# Fitting a minibinder to an anti-sigma factor antagonist

Let's begin with the surface the binder covers. It is a patch of nonpolar side chains, displayed largely on helices and bordered by polar and charged residues. It belongs to our target, an anti-sigma factor antagonist from Amycolatopsis, and over it lies a helical minibinder of 83 residues.

Here is the target: MRQWPVGCRGATEIAITVRQIDDSAVVVAVRGEIDSTNAEALSGALSAALPGTARMIVDFGEVTFCGSSGLRVLVLAREACAARGTGFLVLPSPVVRRAVTMCELDRVLPLASEDETVTTRLTGHS

And here is the starting binder: MSISEKIREFLAAQLYYAESLETSSMPPPARRRLKERLQREVEKELSEEEVEKYMRRAKKRLEGMSEDEKKEKFKEFKEAMGL

Predicted starting complex, target first:
Amino acid sequence: MRQWPVGCRGATEIAITVRQIDDSAVVVAVRGEIDSTNAEALSGALSAALPGTARMIVDFGEVTFCGSSGLRVLVLAREACAARGTGFLVLPSPVVRRAVTMCELDRVLPLASEDETVTTRLTGHS
Amino acid sequence: MSISEKIREFLAAQLYYAESLETSSMPPPARRRLKERLQREVEKELSEEEVEKYMRRAKKRLEGMSEDEKKEKFKEFKEAMGL
Repeated sequence: MRQWPVGCRGATEIAITVRQIDDSAVVVAVRGEIDSTNAEALSGALSAALPGTARMIVDFGEVTFCGSSGLRVLVLAREACAARGTGFLVLPSPVVRRAVTMCELDRVLPLASEDETVTTRLTGHS
Repeated sequence: MSISEKIREFLAAQLYYAESLETSSMPPPARRRLKERLQREVEKELSEEEVEKYMRRAKKRLEGMSEDEKKEKFKEFKEAMGL
């Protein structure tokens, strides 16, 4: 098992890590609760990781609450990726998948299946 | 409906459901924290007119559901809020 990067961001209830994989792909992993108090910091981390990236994977697998602010961050990140021709994929937690589905954003935000999530995390660690 | 409208309507529905759910199932401090979090999101995203519009819509949708449909919808909102 690869060691997690030590670059946690300082918001209470949220930890953000950024990992480069495949020379051209980045994984931005988030743990905790996303709301209006930390959404700007998350958006900033995604924006900072985007230049020079061919594929962005936003790993929300350990997100335990995703408010409207978090959904908006994901939508804006997808739009920024689309504008650059960068691939975009979300690895959801059950909380995030439910929120996206109930908000009817599942055609806007590409969510990994459970199988795809496992595969992507294993590949991203290598 | 636009992506922004979908997010705003969902947020208003979350607040409506949280007010309905919390009267029966959550300890008072946890209910207060959830409501305060949702209210902060609402204040950032919605005008007073939008809150009234979307909460009325959420109420109307629930009133149009059978008891089994209501139970399923409440389960979905609890799951989306991490409950």

Every structure and binding outcome here is a prediction, with no measured affinity behind it. We compare each variant with the reference, meaning the best design so far, which changes only when a variant beats it.

## Helix 4 and the target's Arg98

We start with E79Q. The binder's Glu79, on helix 4, lies against the target's Arg98 and forms a salt bridge with it. According to the structural model, E79Q leaves binding essentially unaffected. Glutamine still rests on Arg98 and hydrogen-bonds to it, so a neutral polar partner seems sufficient here. We keep the starting design.

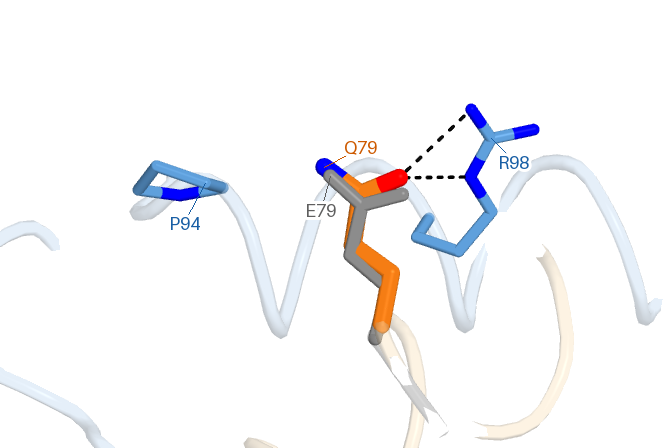
Close-up of E79Q near the target's Pro94 and Arg98, with the old side chain in gray, the new one in orange and target residues in blue. Here and below, any dashes link polar atoms that lie close in one sampled model; only those that persist from model to model count as bonds in the text.

## Helix 1, the nonpolar patch and the periphery

Now take F10I. On helix 1, the binder's Phe10 nestles among the target's Leu71, Ala99, Met102 and Cys103. When F10I is introduced, the predicted complex is much weaker. Isoleucine reaches only Cys103, and neighboring binder residues lose contacts too, although the binder's Tyr17 picks up Met102. A shorter, branched side chain probably cannot fill the space that the ring occupies.

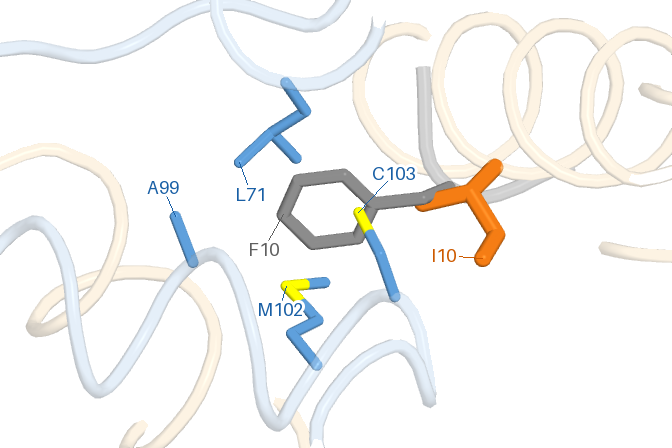
Close-up of F10I with the target's Leu71, Ala99, Met102 and Cys103.

E48P takes us to helix 3, where the binder's Glu48 has no lasting contact with the target. This mutation has a neutral influence on predicted binding. Proline makes no steady contact either, and the fold apparently accommodates its rigid backbone. The reference stays.

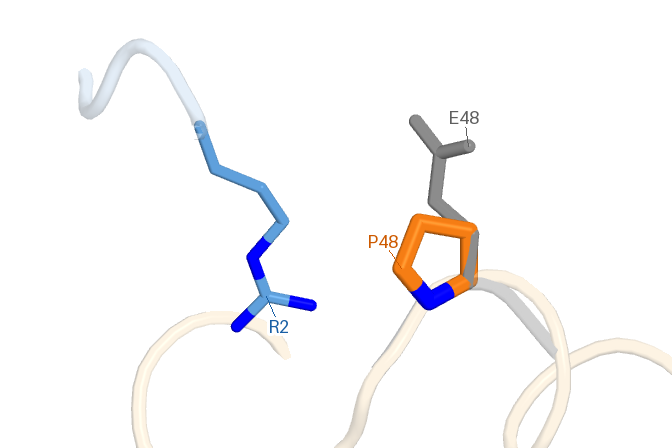
Close-up of E48P near the target's Arg2, with the old binder superposed on the new pose.

Back on helix 1, we have I7F. The binder's Ile7 sits among the target's Ser68, Leu71, Arg72, Cys103 and Leu105. In the model, I7F sharply decreases binding. The variant has no reliably predicted placement on the target, so we cannot read new contacts from it. A plausible explanation is that this space fits isoleucine closely and has no room for a ring.

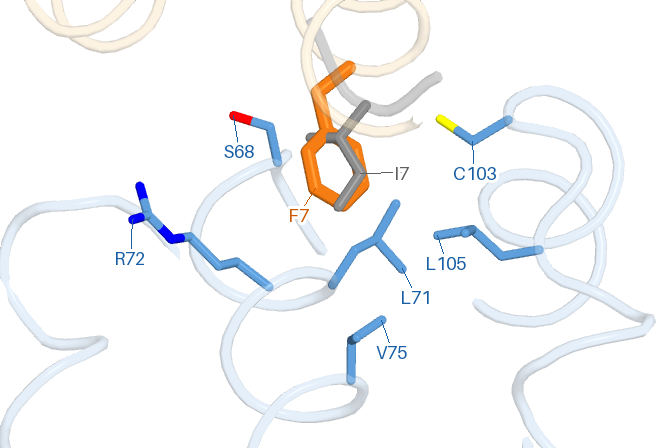
Close-up of I7F with the target's Ser68, Leu71, Arg72, Val75, Cys103 and Leu105.

One turn earlier comes I3G. The binder's Ile3 covers the target's Val75, Leu105 and Val108. With I3G in place, the modelled complex is weaker. Glycine only grazes Leu105, and the binder's Ile7 loses touch with the target's Cys103. The likely cost is leaving that nonpolar surface uncovered, and we keep isoleucine.

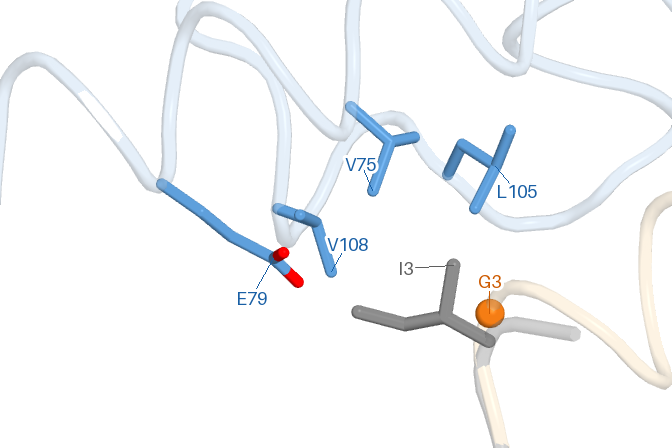
Close-up of I3G with the target's Val75, Glu79, Leu105 and Val108.

## Around the target's Glu104, Glu33 and Phe65

This variant combines K6E and R37K. The binder's Lys6 leans on the target's Glu104 and hydrogen-bonds to its backbone. The binder's Arg37, on helix 2, lies against the target's Glu33, Asp35 and Phe65, forming salt bridges with the acids. Together, the mutations strongly disfavor predicted binding.

Glu6 finds a salt bridge with the target's Arg107, but sits close to the like charge of Glu104. Lys37 retains only the bridge to Glu33. Either charge repulsion or the loss of arginine's broad contact could be responsible, and this variant cannot separate them.

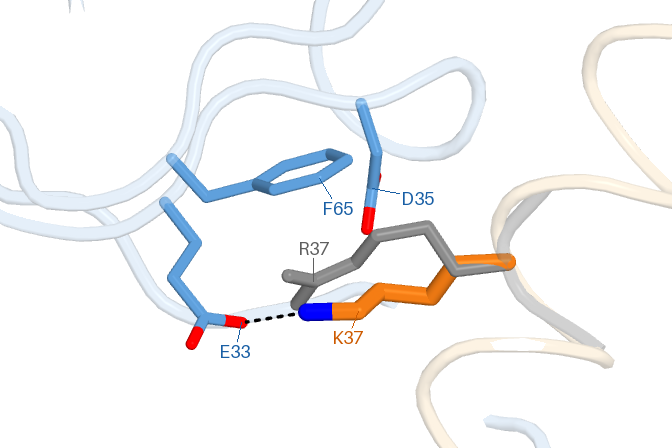
Close-up of R37K with the target's Glu33, Asp35 and Phe65, the old binder superposed on the new pose.

Consider M81N, on helix 4, where the binder's Met81 just brushes the target's Phe65. According to the structural model, M81N increases binding. Asparagine is equally peripheral, and the contact changes are elsewhere. The binder's Lys44 and Glu45 gain hydrogen bonds to the target's Ser36 and Ser68, respectively, while other contacts go, including the bridge from the binder's Arg37 to the target's Asp35. These trades do not clearly explain the gain. M81N enters the reference.

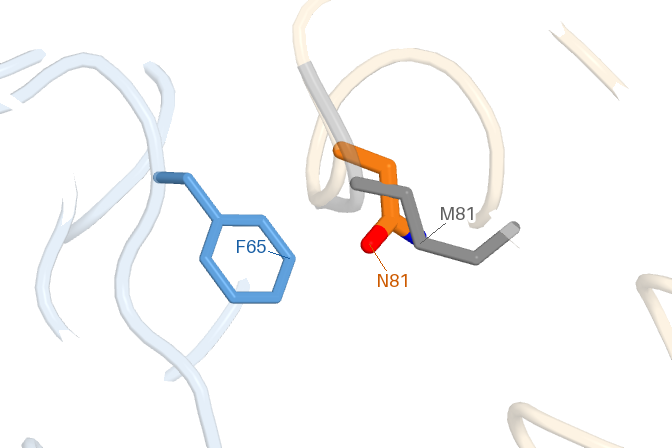
Close-up of M81N beside the target's Phe65.

## The start of helix 1

We return to the binder's Ile3 with I3P. In the current reference it rests on the target's Val75 and Val108. When I3P is introduced, the predicted complex is hardly different. Proline touches the same valines. Unlike glycine, it offers a nonpolar ring, and proline is often comfortable in a helix's first turn, which may explain the tolerance. Ile3 remains in the reference.

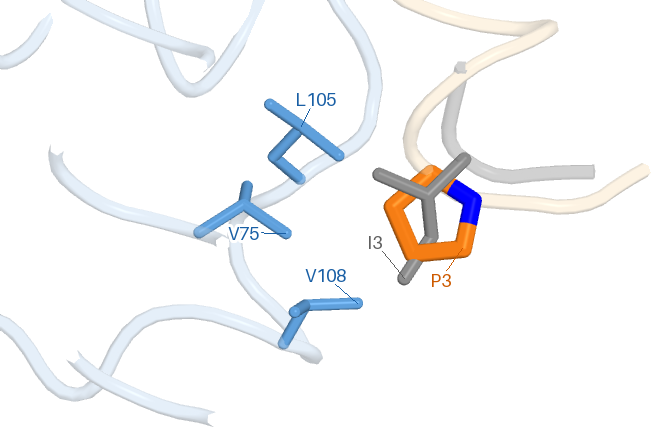
Close-up of I3P with the target's Val75, Leu105 and Val108.

## Helix 2 and the target's polar loop

E41D shortens an acid on helix 2. The binder's Glu41 hydrogen-bonds to the side chain and backbone of the target's Ser36, and presses against the similarly charged Asp35. The mutation has little influence on computed binding. Aspartate keeps a hydrogen bond to Ser36 and withdraws from Asp35, while the binder's Lys44 loses its bond to Ser36. Reduced repulsion may offset the lost contacts, and we keep Glu41.

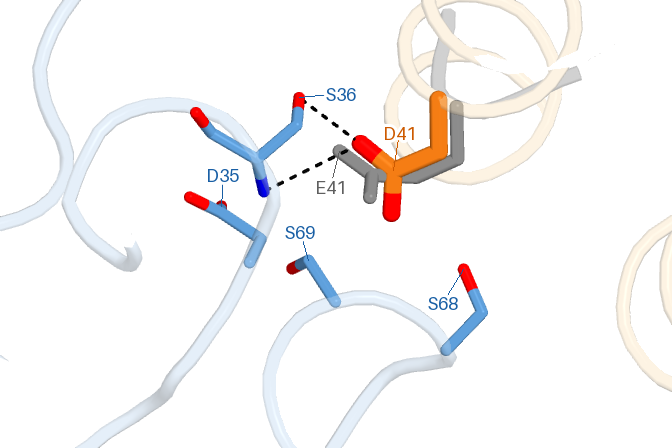
Close-up of E41D with the target's Asp35, Ser36, Ser68 and Ser69.

A turn away is R37S. Here the binder's Arg37 bridges to the target's Glu33 and lies on Phe65. The model has R37S greatly decreasing binding. Serine scarcely reaches Phe65, the salt bridge is gone, and contacts gained elsewhere do not compensate. The site seems to need both reach and positive charge. This makes position 37 a plausible contributor to the earlier paired loss, though it does not prove that lysine is inadequate.

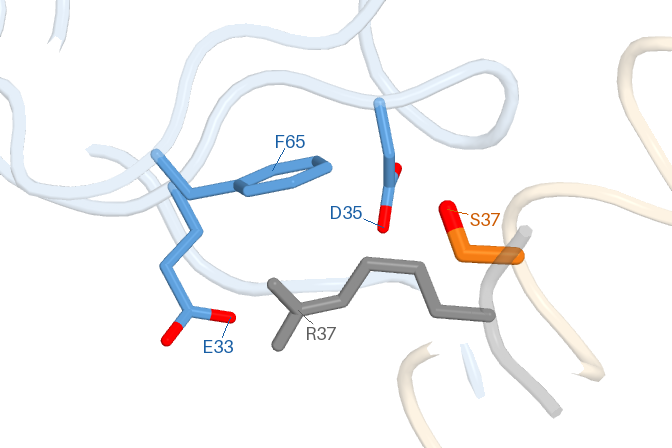
Close-up of R37S with the target's Glu33, Asp35 and Phe65.

Farther along, K44A changes the binder's Lys44, which hydrogen-bonds to the target's Ser36. With alanine there, the predicted complex is about as tight as before. Ala44 makes only glancing contact with Ser36. The hydrogen bond is presumably worth little, as is common when a flexible side chain has to compete with water. We leave the reference alone.

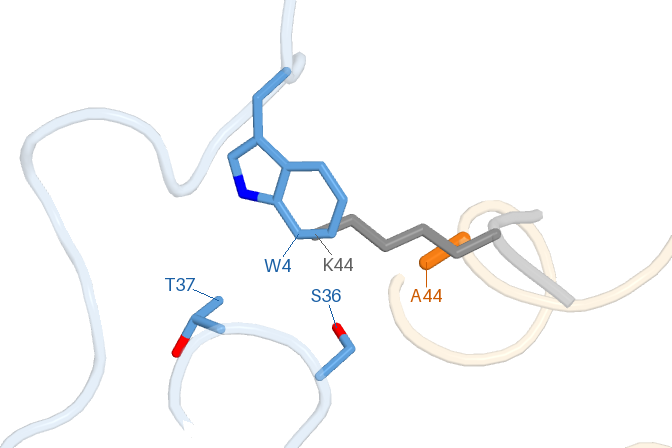
Close-up of K44A with the target's Trp4, Ser36 and Thr37.

## Around the target's Arg72 and Phe65

Now we pair S4L with P28E. The binder's Ser4, on helix 1, hydrogen-bonds to the target's Arg72, while its Pro28, on helix 2, makes no steady contact. This combination favors binding in the model.

Leu4 lies against Arg72, whose long side chain offers hydrocarbon surface as well as charge. Glu28 stays off the target, and the binder's Phe10 and Glu45 lose contact with the target's Ala99 and Ser68, respectively. Leucine's packing is a tempting explanation, but neither mutation is tested alone. Both join the reference.

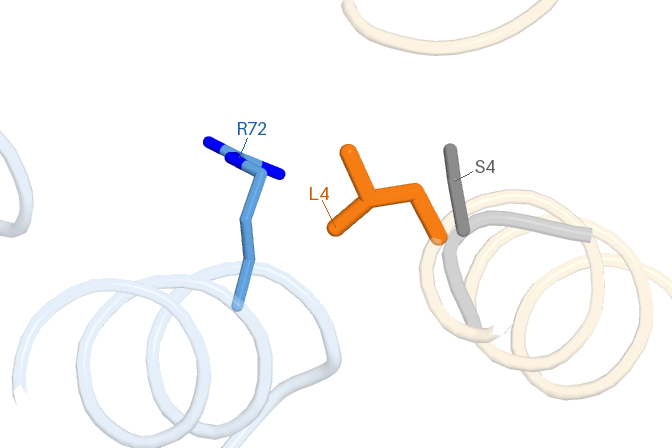
Close-up of S4L beside the target's Arg72.

Another pair is I7N with R37V. The binder's Ile7 still sits between the target's Ser68, Leu71, Arg72, Cys103 and Leu105, and its Arg37 still engages the target's Glu33 and Phe65. According to the structural model, the pair decreases binding drastically, and no trustworthy docked arrangement emerges. Asparagine brings a polar group to a largely nonpolar site, while valine lacks arginine's charge and length. Both positions have been sensitive before, so either mutation could be to blame.

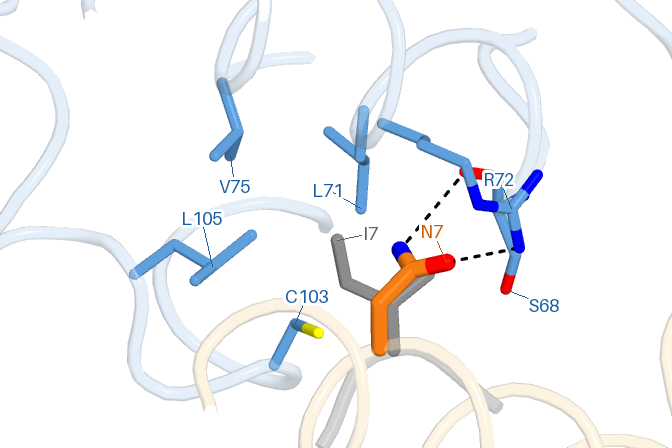
Close-up of I7N with the target's Ser68, Leu71, Arg72, Val75, Cys103 and Leu105.

## The binder's lysines and helix 3

Here K6R accompanies K44A. In this reference, the binder's Lys6 only skims the target's Cys103 and Glu104, and its Lys44 rests on the target's Ser36. When both mutations are introduced, the modelled complex is much the same.

Arg6 settles against Cys103 and hydrogen-bonds to the backbone of Glu104, while Ala44 hardly meets Ser36. The binder's Arg40 also comes up against the target's Arg9, a like charge. Since K44A alone is neutral, K6R probably changes little too. Neither is kept.

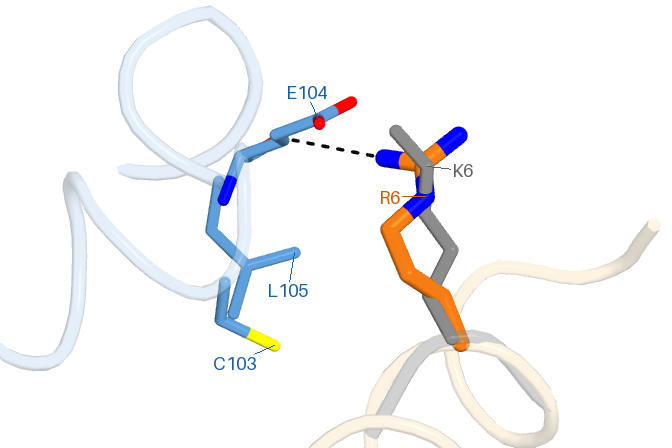
Close-up of K6R with the target's Cys103, Glu104 and Leu105.

R56E reverses a charge on helix 3, where the binder's Arg56 has no persistent target partner. Its predicted influence on binding is neutral. Glutamate finds no partner either, so the position is probably too remote for its charge to matter. The reference stands.

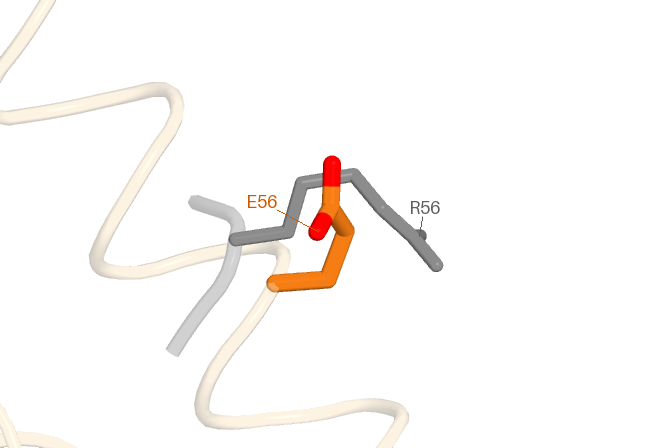
Close-up of R56E, with no target residue near enough to be drawn.

## Helix 1 between the target's Ser68 and Glu104

With L11A we change the binder's Leu11, which sits against the target's Ser68. According to the structural model, L11A increases binding. Alanine makes only light contact, and the binder's Phe10 now reaches Ser68. The binder's Lys6 settles onto the target's Glu104 and Leu105, although Ile7 loses the target's Leu71. Removing bulk opposite a small polar residue may let the helix seat better. We carry L11A forward.

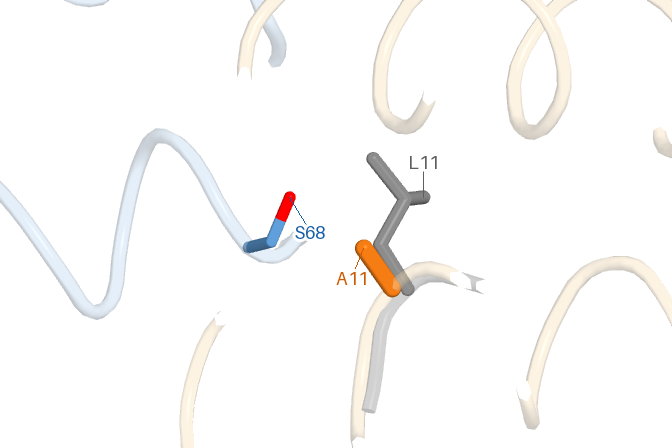
Close-up of L11A beside the target's Ser68.

Now take K6R by itself. The binder's Lys6 lies on the target's Glu104 and Leu105 and hydrogen-bonds to the Glu104 backbone. On introducing K6R, we find the predicted complex essentially no different. Arginine preserves the interactions with Glu104 and gives up Leu105, while the binder's Ile7 regains the target's Leu71. Either long, basic side chain seems to serve, and lysine stays.

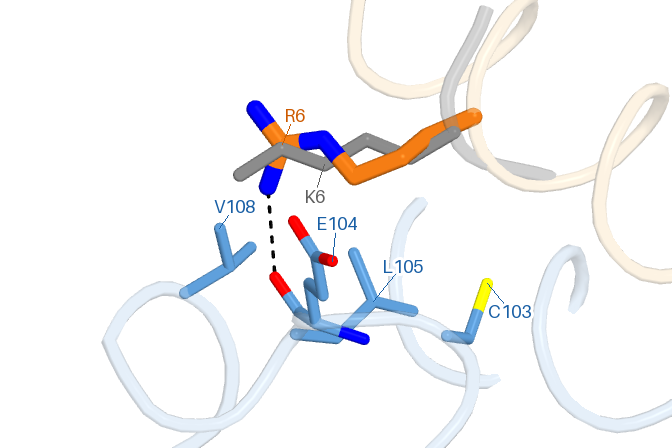
Close-up of K6R with the target's Cys103, Glu104, Leu105 and Val108.

## The interface as a whole

The best design carries S4L, L11A, P28E and M81N. It is predicted to bind far better than the start, with a confidently modelled interface.

Here is its sequence: MSILEKIREFAAAQLYYAESLETSSMPEPARRRLKERLQREVEKELSEEEVEKYMRRAKKRLEGMSEDEKKEKFKEFKEANGL

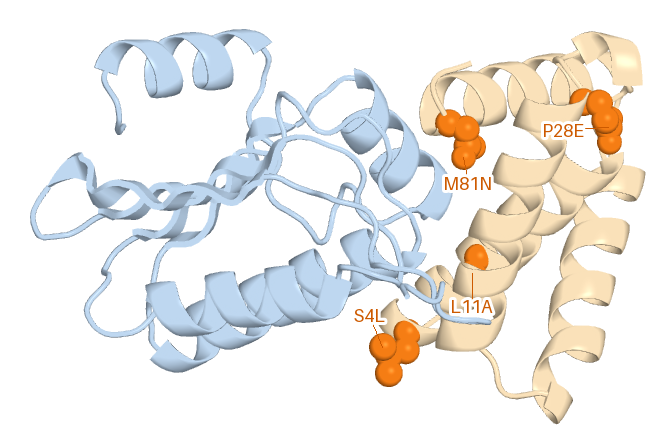
The whole final complex, with the target in pale blue, the binder in pale orange and side chains that differ from the start as orange spheres.

So what does this target want? The predictions favor a closely fitted nonpolar face on the binder's helix 1. Phe10 supplies an aromatic ring over the target's Leu71, Ala99, Met102 and Cys103. Position 7 favors a branched aliphatic residue, isoleucine, beside the target's Ser68 and Arg72. Position 3 needs nonpolar cover for the target's Val75 and Val108, from isoleucine or proline. On helix 2, the predictions favor arginine at 37, spanning the target's Glu33, Asp35 and Phe65.

Around those anchors, they favor a small side chain at binder position 11, asparagine over methionine at 81, and lysine or arginine at 6. Leu4 and Glu28 are supported only as a pair. Binder positions 41, 44 and 79 tolerate the changes tried, as do 48 and 56 away from the interface.

The changes to avoid, on these predictions, are replacing the ring at 10 with isoleucine, crowding 7 with phenylalanine, stripping 3 to glycine and cutting 37 back to serine. An acid at 6, asparagine at 7, and lysine or valine at 37 are also suspect, though each appears only alongside another mutation.